# Designing a nanobody against the DNA protection during starvation protein

The target is the DNA protection during starvation protein from Porphyromonas gingivalis.

Target sequence: MKKILEVTGLKEQQVAPVVKGLSGLLADLQVYYSNLRGFHWNIRGAEFFVLHEQYEKMYDDLAGKIDEVAERILQLGGKPENRFSEYLKVAEVKEEHELVCAASTLKNVTDTLQIIMAKERAIAEVAGEAGDEVTVDLMIGFLSGQEKLVWMLSAYATK

Starting nanobody, numbered sequentially along the chain: QVQLVESGGGLVQTGDSLRLSCAASGRLVLVHFMGWFRQAPGKERELVAAIRRKRDGTYYADFAKGRFTISRDNAKNMLYLRMSSLKPEDTAVYYCAASLNVYLTESEDEWEYWGQGTQVTVSS

This is the structural model for those sequences.
Amino acid sequence: MKKILEVTGLKEQQVAPVVKGLSGLLADLQVYYSNLRGFHWNIRGAEFFVLHEQYEKMYDDLAGKIDEVAERILQLGGKPENRFSEYLKVAEVKEEHELVCAASTLKNVTDTLQIIMAKERAIAEVAGEAGDEVTVDLMIGFLSGQEKLVWMLSAYATK
Amino acid sequence: QVQLVESGGGLVQTGDSLRLSCAASGRLVLVHFMGWFRQAPGKERELVAAIRRKRDGTYYADFAKGRFTISRDNAKNMLYLRMSSLKPEDTAVYYCAASLNVYLTESEDEWEYWGQGTQVTVSS
């Protein structure tokens, strides 16, 4: 059977930077996912019912995005990492421990989205240079939802 | 695109110290490693030292351990190599390099971006 990239018409050398970018993003998304689950479990205070549900919706959505990134890596001829110990070495998003209140968890989410969105914009740029319009579309789709989320979280956090 | 510009090379004597600098600019957000390679006349480029751009982690070739120190200043996008106890065998062109790989590699073919190089000459 022909190699995947021979069939799809993408050039291995040109998409190699896209695979590398997505591999870094995958690590960040996995740590973010774990942090959101911790926030969902441990959130306390007056905003409990809203944020308990909101953080769950967010990590359920994120699980789908993680799968899409891993599968895109495979479609581009790469190999996605699945070992959490390796994610922790690579990710710029840091594990969180003992965040239990609305203010601290919302700040963490906002800081995390900033890291993730900056990477997604850079991956879209690299993918465009490679002629990898499918990865560009994937990143724009992620950014679209994340920009909306940032606006909504900002409105929620306004006192 | 990432641009790398080295400075600080020169002629020094055995036992001297020297600090190389590398100014980085452009699309740095996807860069995971910064590093220094060197190439002596008639030899292939070899990794001298590498540092993770956003996380803790430094790596040194055996010949560099104890004598060379790699560091960075992310606010200024600068990479440094402090070389001490220099020997004539350290004479080489030193290159700043940047890698998009999530894991460290010593293979020069796997580093995407390179500076022009700076000459370090260590006299007897």

Every structure and binding effect described here is a computational prediction, not a measurement.

## R27S and E112K

Q: What happens with R27S in CDR1 and E112K in CDR3?

A: Predicted affinity falls sharply, so the starting design remains the incumbent, the best so far. R27 packs on the target's A122 and V126 and forms salt bridges with its E125 and E129, while E112 pairs with the target's K20. The mutant cannot be placed on the target with confidence. Serine gives up one charge pairing and lysine would turn the other into repulsion, so either could be responsible.

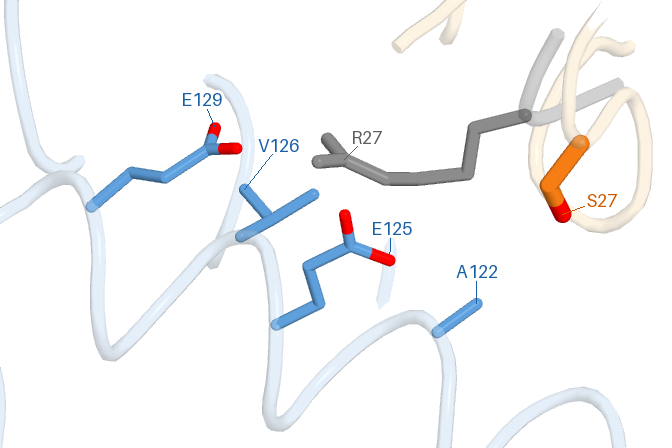
R27S beside the target's A122, E125, V126 and E129, with the old side chain in gray, the new one in orange and target residues in blue. Here and below, any dashes link polar atoms that lie close in one sampled model; the description keeps to bonds found in a majority of the models.

## L30R and L100E

Q: How do L30R in CDR1 and L100E in CDR3 fare?

A: They bring a large predicted loss, with no reliable binding geometry. In the incumbent, L30 rests on the target's K119, A122 and I123, and L100 on its P17 and K20. Both changes put a charge where leucine covers helical surface, which probably spoils nonpolar packing at one site or both.

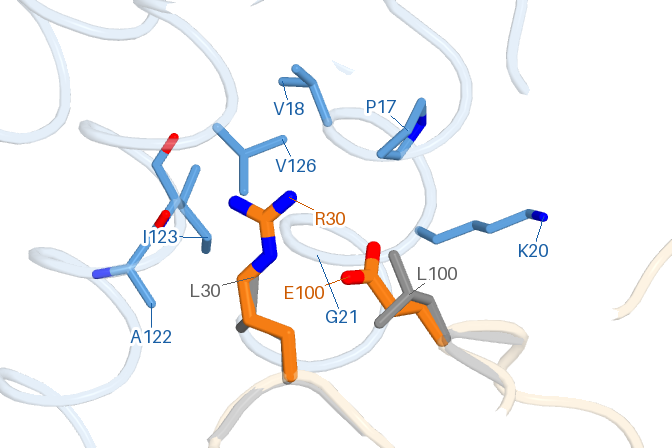
L30R and L100E overlaid on the incumbent's pose, near the target's P17, K20, A122 and I123.

## E112A

Q: What does E112A do by itself?

A: Predicted binding is greatly reduced, and the mutant's position on the target becomes uncertain. Glutamate both lies against the target's K20 and pairs with its charge, and alanine can do little to replace either interaction. Since nothing else changes, this side chain looks like an anchor of the interface.

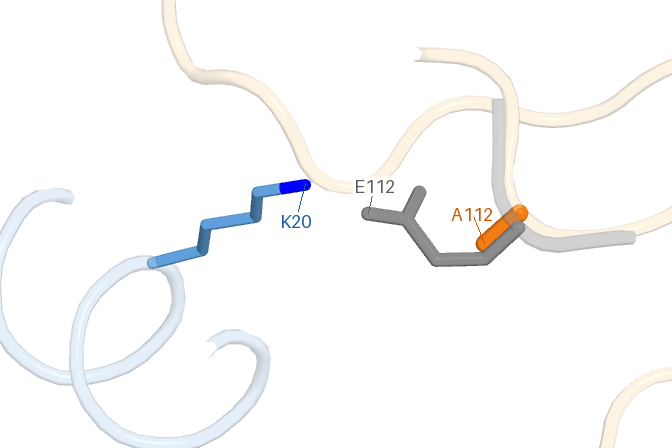
E112A next to the target's K20.

## V29K

Q: What follows from V29K in CDR1?

A: The change is computed to be strongly unfavorable. Valine touches the target's A118 and K119, whereas lysine touches A118 and A122. Elsewhere, the binder's L30 loses its contact with K119, and its E110 loses a salt bridge to the target's K20. A long, positive side chain beside K119 may unsettle the fit well beyond its own site.

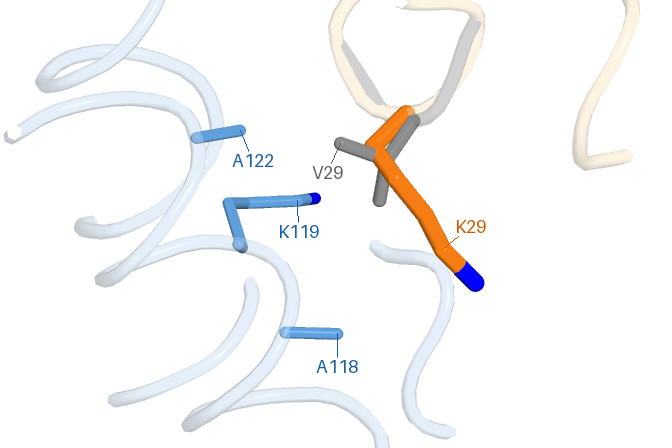
V29K with the target's A118, K119 and A122.

## R27A and N101D

Q: Where does pairing R27A with N101D in CDR3 lead?

A: Predicted affinity falls. A27 only grazes the target's E125, giving up arginine's salt bridges and packing. D101 lies against the target's K20 just as asparagine does, with no salt bridge despite its charge. The binder's V29 and L30 pick up contacts with the target's A122 and G21, respectively. Losing arginine is the likelier cause, though the two changes are not separated.

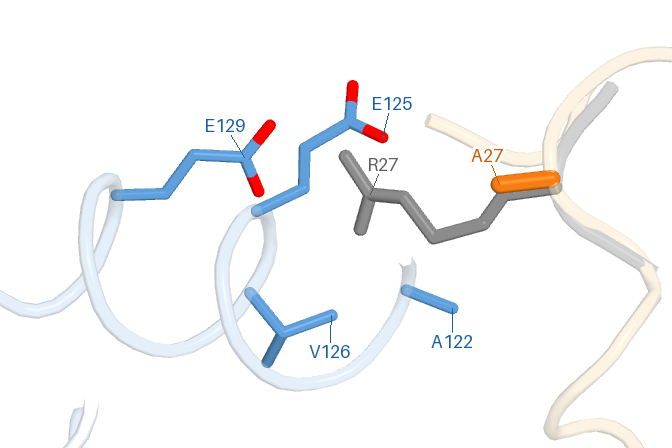
R27A among the target's A122, E125, V126 and E129.

## V102F

Q: How does the interface respond to V102F in CDR3?

A: The result is a steep predicted loss, and no dependable pose emerges. Valine nestles against the target's S23 and V90, which belong to two different helical stretches. Phenylalanine is also hydrophobic but much larger, so the site probably lacks room for its ring.

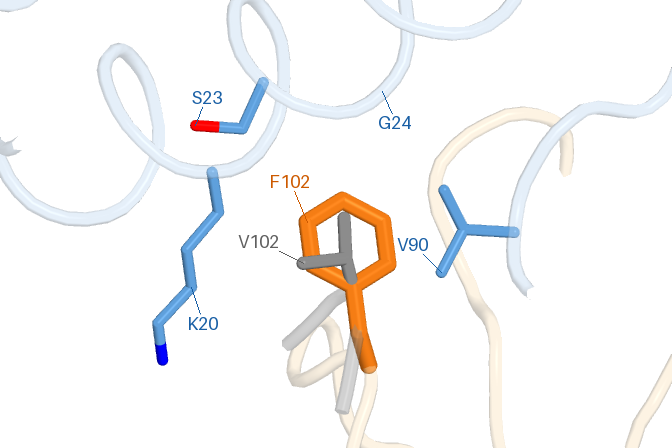
V102F with the target's K20, S23, G24 and V90.

## L100V and E112K

Q: What about L100V together with E112K?

A: Predicted binding is heavily reduced, again without a trustworthy placement. Valine may not reach the target's P17 and K20 as leucine does, and K112 would bring a positive charge toward K20. E112A has already shown that losing the glutamate is enough for such an outcome, so this mutant says little about valine.

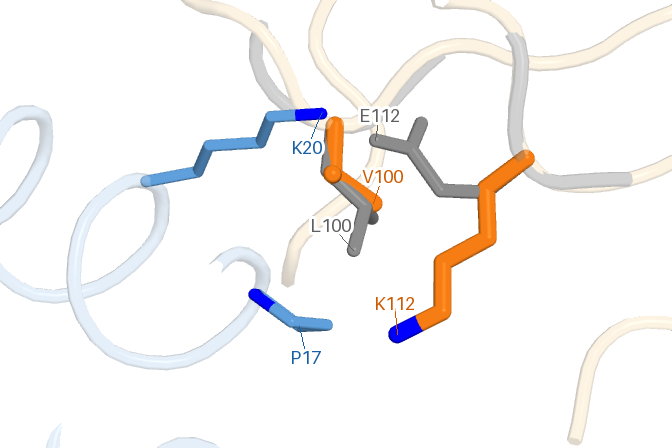
L100V and E112K overlaid on the incumbent's pose, beside the target's P17 and K20.

## R53W and N101G

Q: What comes of R53W in CDR2 with N101G?

A: Predicted binding is improved, and this mutant becomes the incumbent, carrying both changes forward. Neither arginine nor tryptophan at 53 makes lasting contact with the target. Glycine keeps only a trace of asparagine's contact with the target's K20, and the binder's K54 moves near the like charge of the target's K119. These contacts do not explain the gain. Altered loop shape is one possibility, but neither change can be singled out.

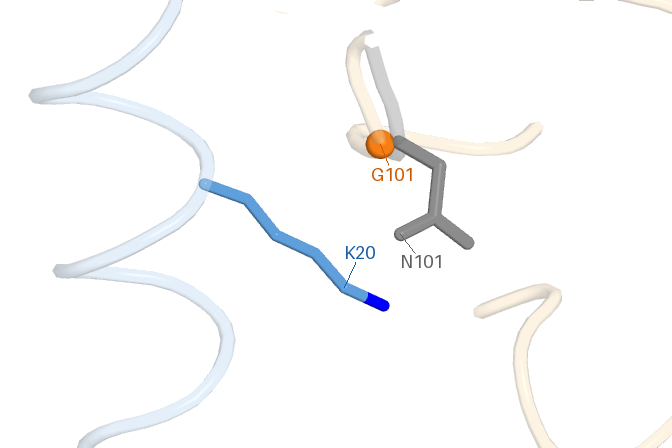
N101G next to the target's K20.

## E110R

Q: What is the effect of E110R in CDR3?

A: Predicted affinity drops. In the incumbent, E110 holds the target's K20 through a salt bridge and a backbone hydrogen bond. Arginine makes neither and only brushes the lysine. The target's K20 appears to favor acidic partners at both 110 and 112.

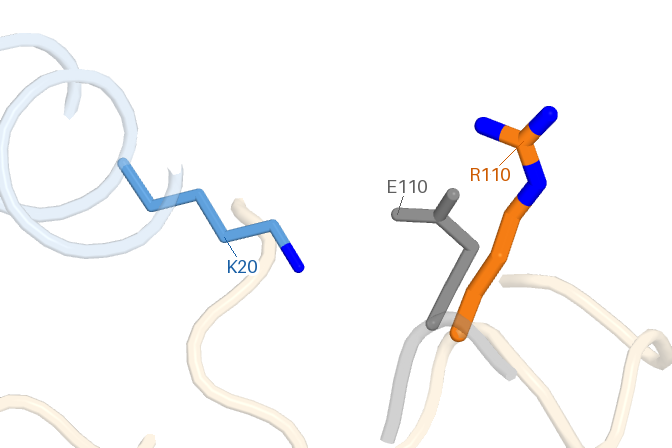
E110R beside the target's K20.

## V29A

Q: How does V29A compare with the incumbent?

A: It gives a predicted loss. Valine's packing on the target's A118 and K119 dwindles to glancing contacts with those two and A122, although the binder's L30 gains a contact with the target's G21. Alanine seems too small to fill this spot. Taken with V29K, that suggests a preference for a medium-sized nonpolar side chain.

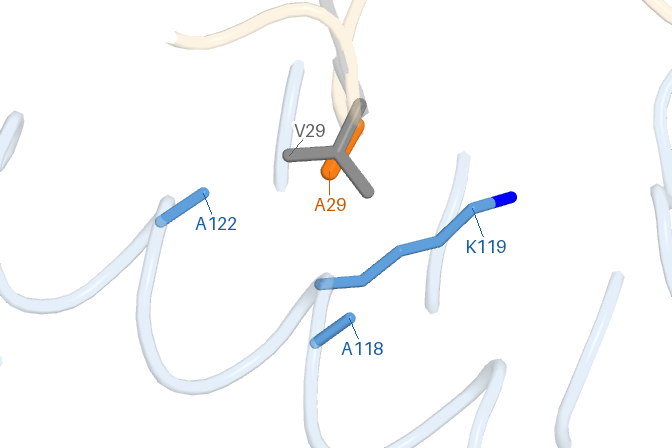
V29A with the target's A118, K119 and A122.

## R55K and E108P

Q: What do R55K in CDR2 and E108P in CDR3 do together?

A: Predicted affinity rises, and both changes pass into the new incumbent. Lysine keeps arginine's hydrogen bonds to the backbone of the target's L88 and A91, and adds packing on its K89 and A91. The slimmer lysine tip may sit more snugly where this helix gives way to a loop. Position 108 has no persistent target contact before or after, but proline could stiffen CDR3, so either change may contribute.

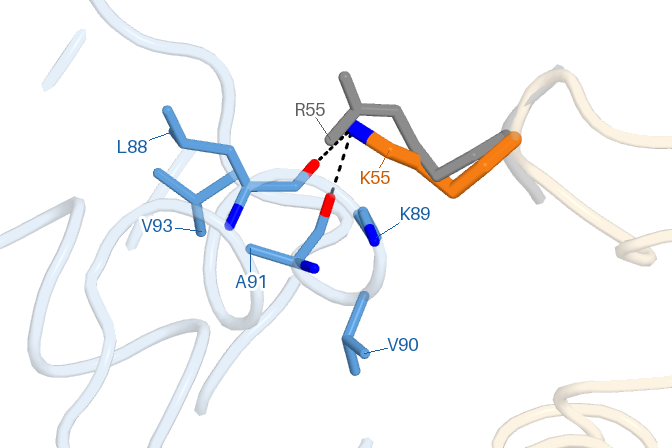
R55K along the target's L88, K89, V90, A91 and V93.

## V29A and K55R

Q: What happens when V29A is combined with K55R?

A: The pair is computed to be very unfavorable. A29 again only skims the target's A118, K119 and A122. R55 keeps the backbone hydrogen bonds and the packing on the target's A91 but loses contact with its K89, while the binder's K54 comes to rest on the target's E92. V29A alone costs less in the previous incumbent, which hints that lysine at 55 is useful, though the backgrounds differ.

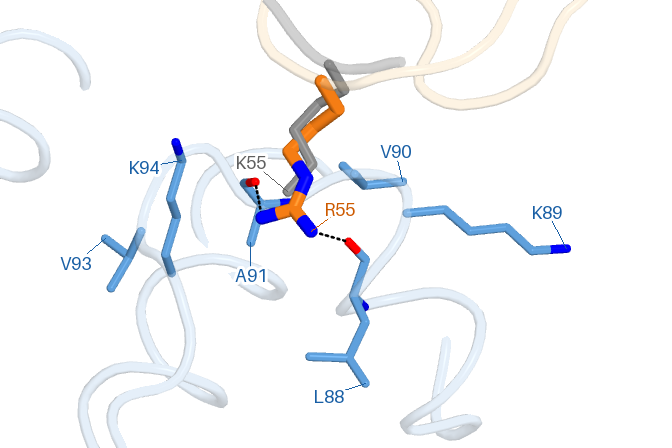
K55R near the target's L88, K89, V90, A91, V93 and K94.

## L30W

Q: What does L30W in CDR1 bring?

A: Predicted binding is drastically reduced, and the complex no longer has a well-defined arrangement. Leucine fits against the target's K119, A122 and I123 on one face of a helix. Tryptophan is probably too bulky there. As at 102, being hydrophobic does not seem sufficient without the shape to match.

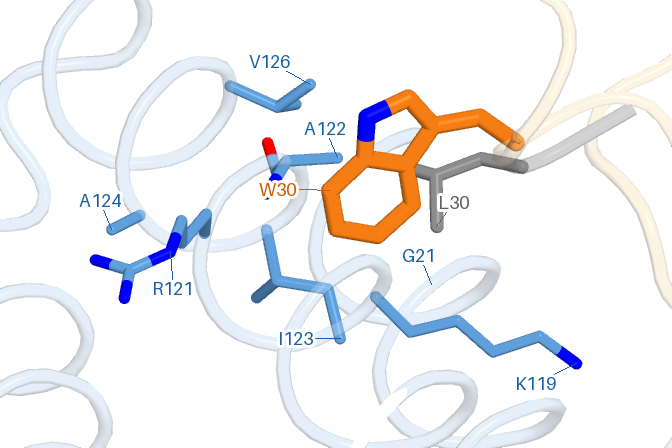
L30W overlaid on the incumbent's pose, near the target's G21, K119, A122, I123 and V126.

## G101F and E110D

Q: How do G101F and E110D, both in CDR3, turn out?

A: Together they produce a predicted loss. Phenylalanine lies against the target's K20, which glycine hardly reaches. Aspartate keeps the backbone hydrogen bond to K20 but loses the salt bridge, plausibly because it is one carbon shorter than glutamate. E110R also loses that bridge, although here the new ring at 101 could share the blame.

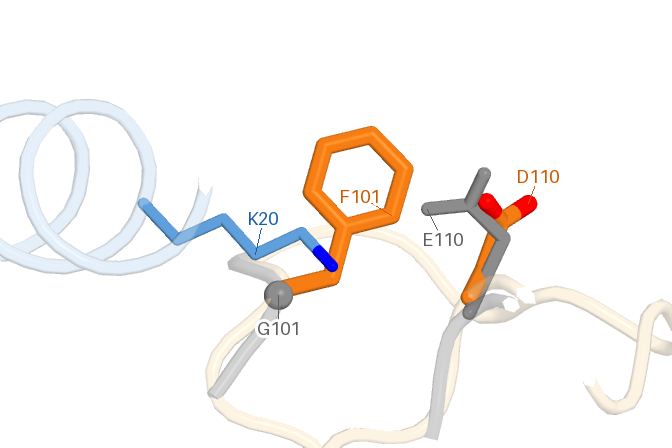
G101F and E110D around the target's K20.

## H32Q

Q: What is the outcome of H32Q in CDR1?

A: The change is computed to be favorable and joins the incumbent. Histidine and glutamine both make only faint contact with the target's G24 and V90, so the local contacts offer no explanation. Farther away, the binder's framework residue Q1 gains a hydrogen bond to the target's E129, and R27 now packs on the target's E125. The benefit may come indirectly, from a small shift in how CDR1 sits.

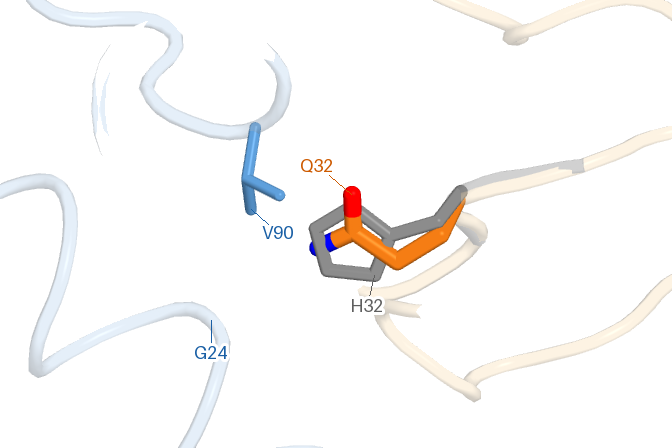
H32Q with the target's G24 and V90.

## L100D and G101R

Q: What results from the neighboring changes L100D and G101R?

A: Predicted affinity falls a long way, and the binder has no convincing position on the target. Aspartate removes the leucine that covers the target's P17 and K20, while arginine adds bulk and positive charge beside K20, where glycine takes almost no room. Either could be disruptive. As with L100E, having a target lysine nearby does not rescue a mutant with an acid at 100.

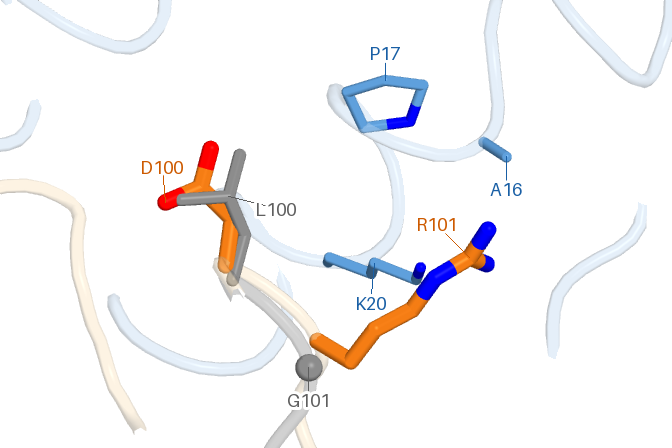
L100D and G101R overlaid on the incumbent's pose, near the target's A16, P17 and K20.

## Q32Y and Y103D

Q: How does Q32Y in CDR1 fare alongside Y103D in CDR3?

A: Predicted binding is reduced, and the incumbent stands. Y32 makes more contact than glutamine, packing on the target's G24 and hydrogen bonding to its K119. However, D103 gives up tyrosine's hydrogen bond to the target's E81 and sits near the like charge of its E86. The binder's R27 gains packing on the target's V126, but Q1 loses its hydrogen bond, and R52 and K55 lose contacts with the target's K89 and A91, respectively. Repulsion at 103 is a plausible cause, though Y32 may also shift the fit.

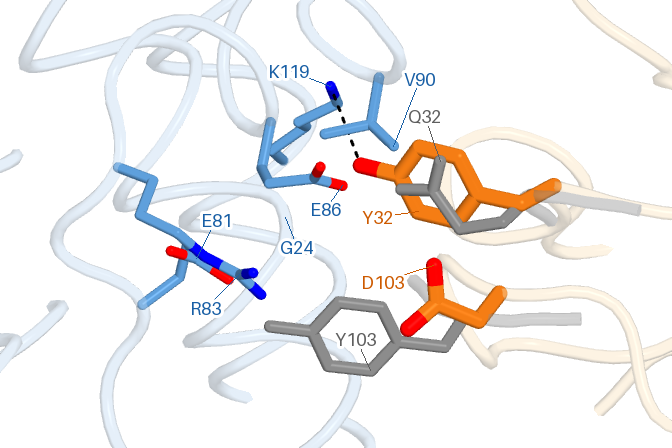
Q32Y and Y103D with the target's G24, E81, R83, E86, V90 and K119.

## The final design

The best design overall carries H32Q, R53W, R55K, N101G and E108P. Its predicted binding is greatly improved over the start, and its interface is modelled with confidence.

Final sequence: QVQLVESGGGLVQTGDSLRLSCAASGRLVLVQFMGWFRQAPGKERELVAAIRWKKDGTYYADFAKGRFTISRDNAKNMLYLRMSSLKPEDTAVYYCAASLGVYLTESPDEWEYWGQGTQVTVSS

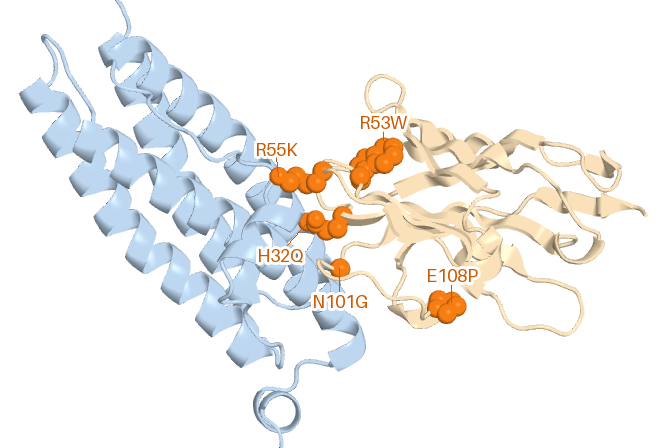
The whole final complex, with the target in pale blue, the binder in pale orange and the side chains that differ from the start as orange spheres.

## What this target wants from a binder

The predictions favor glutamates at binder positions 110 and 112, both paired with the target's K20. Across the interface, they favor keeping R27 against the target's E125 and E129, although that arginine is only ever changed alongside another residue.

They also favor medium-sized aliphatic side chains. The binder's V29 and L30 cover the target helix from A118 to I123, L100 covers the target's P17 and K20, and V102 meets its S23 and V90. The evidence is clearest at 29, 30 and 102, where single changes are tested.

In the final model, CDR2 adds R52 against the target's K89, K54 paired with its E92, and K55 bonded to the backbone of its L88 and A91. In CDR3, Y103 hydrogen bonds to the target's E81. Glutamine is favored over histidine at 32, while W53, K55, G101 and P108 are supported mainly as members of pairs.

The predictions argue against aromatic bulk at 30 or 102, alanine or lysine at 29, and removing or reversing the negative charges facing the target's K20. Less certainly, they disfavor charges at 30 or 100 and aspartate at 103 or 110.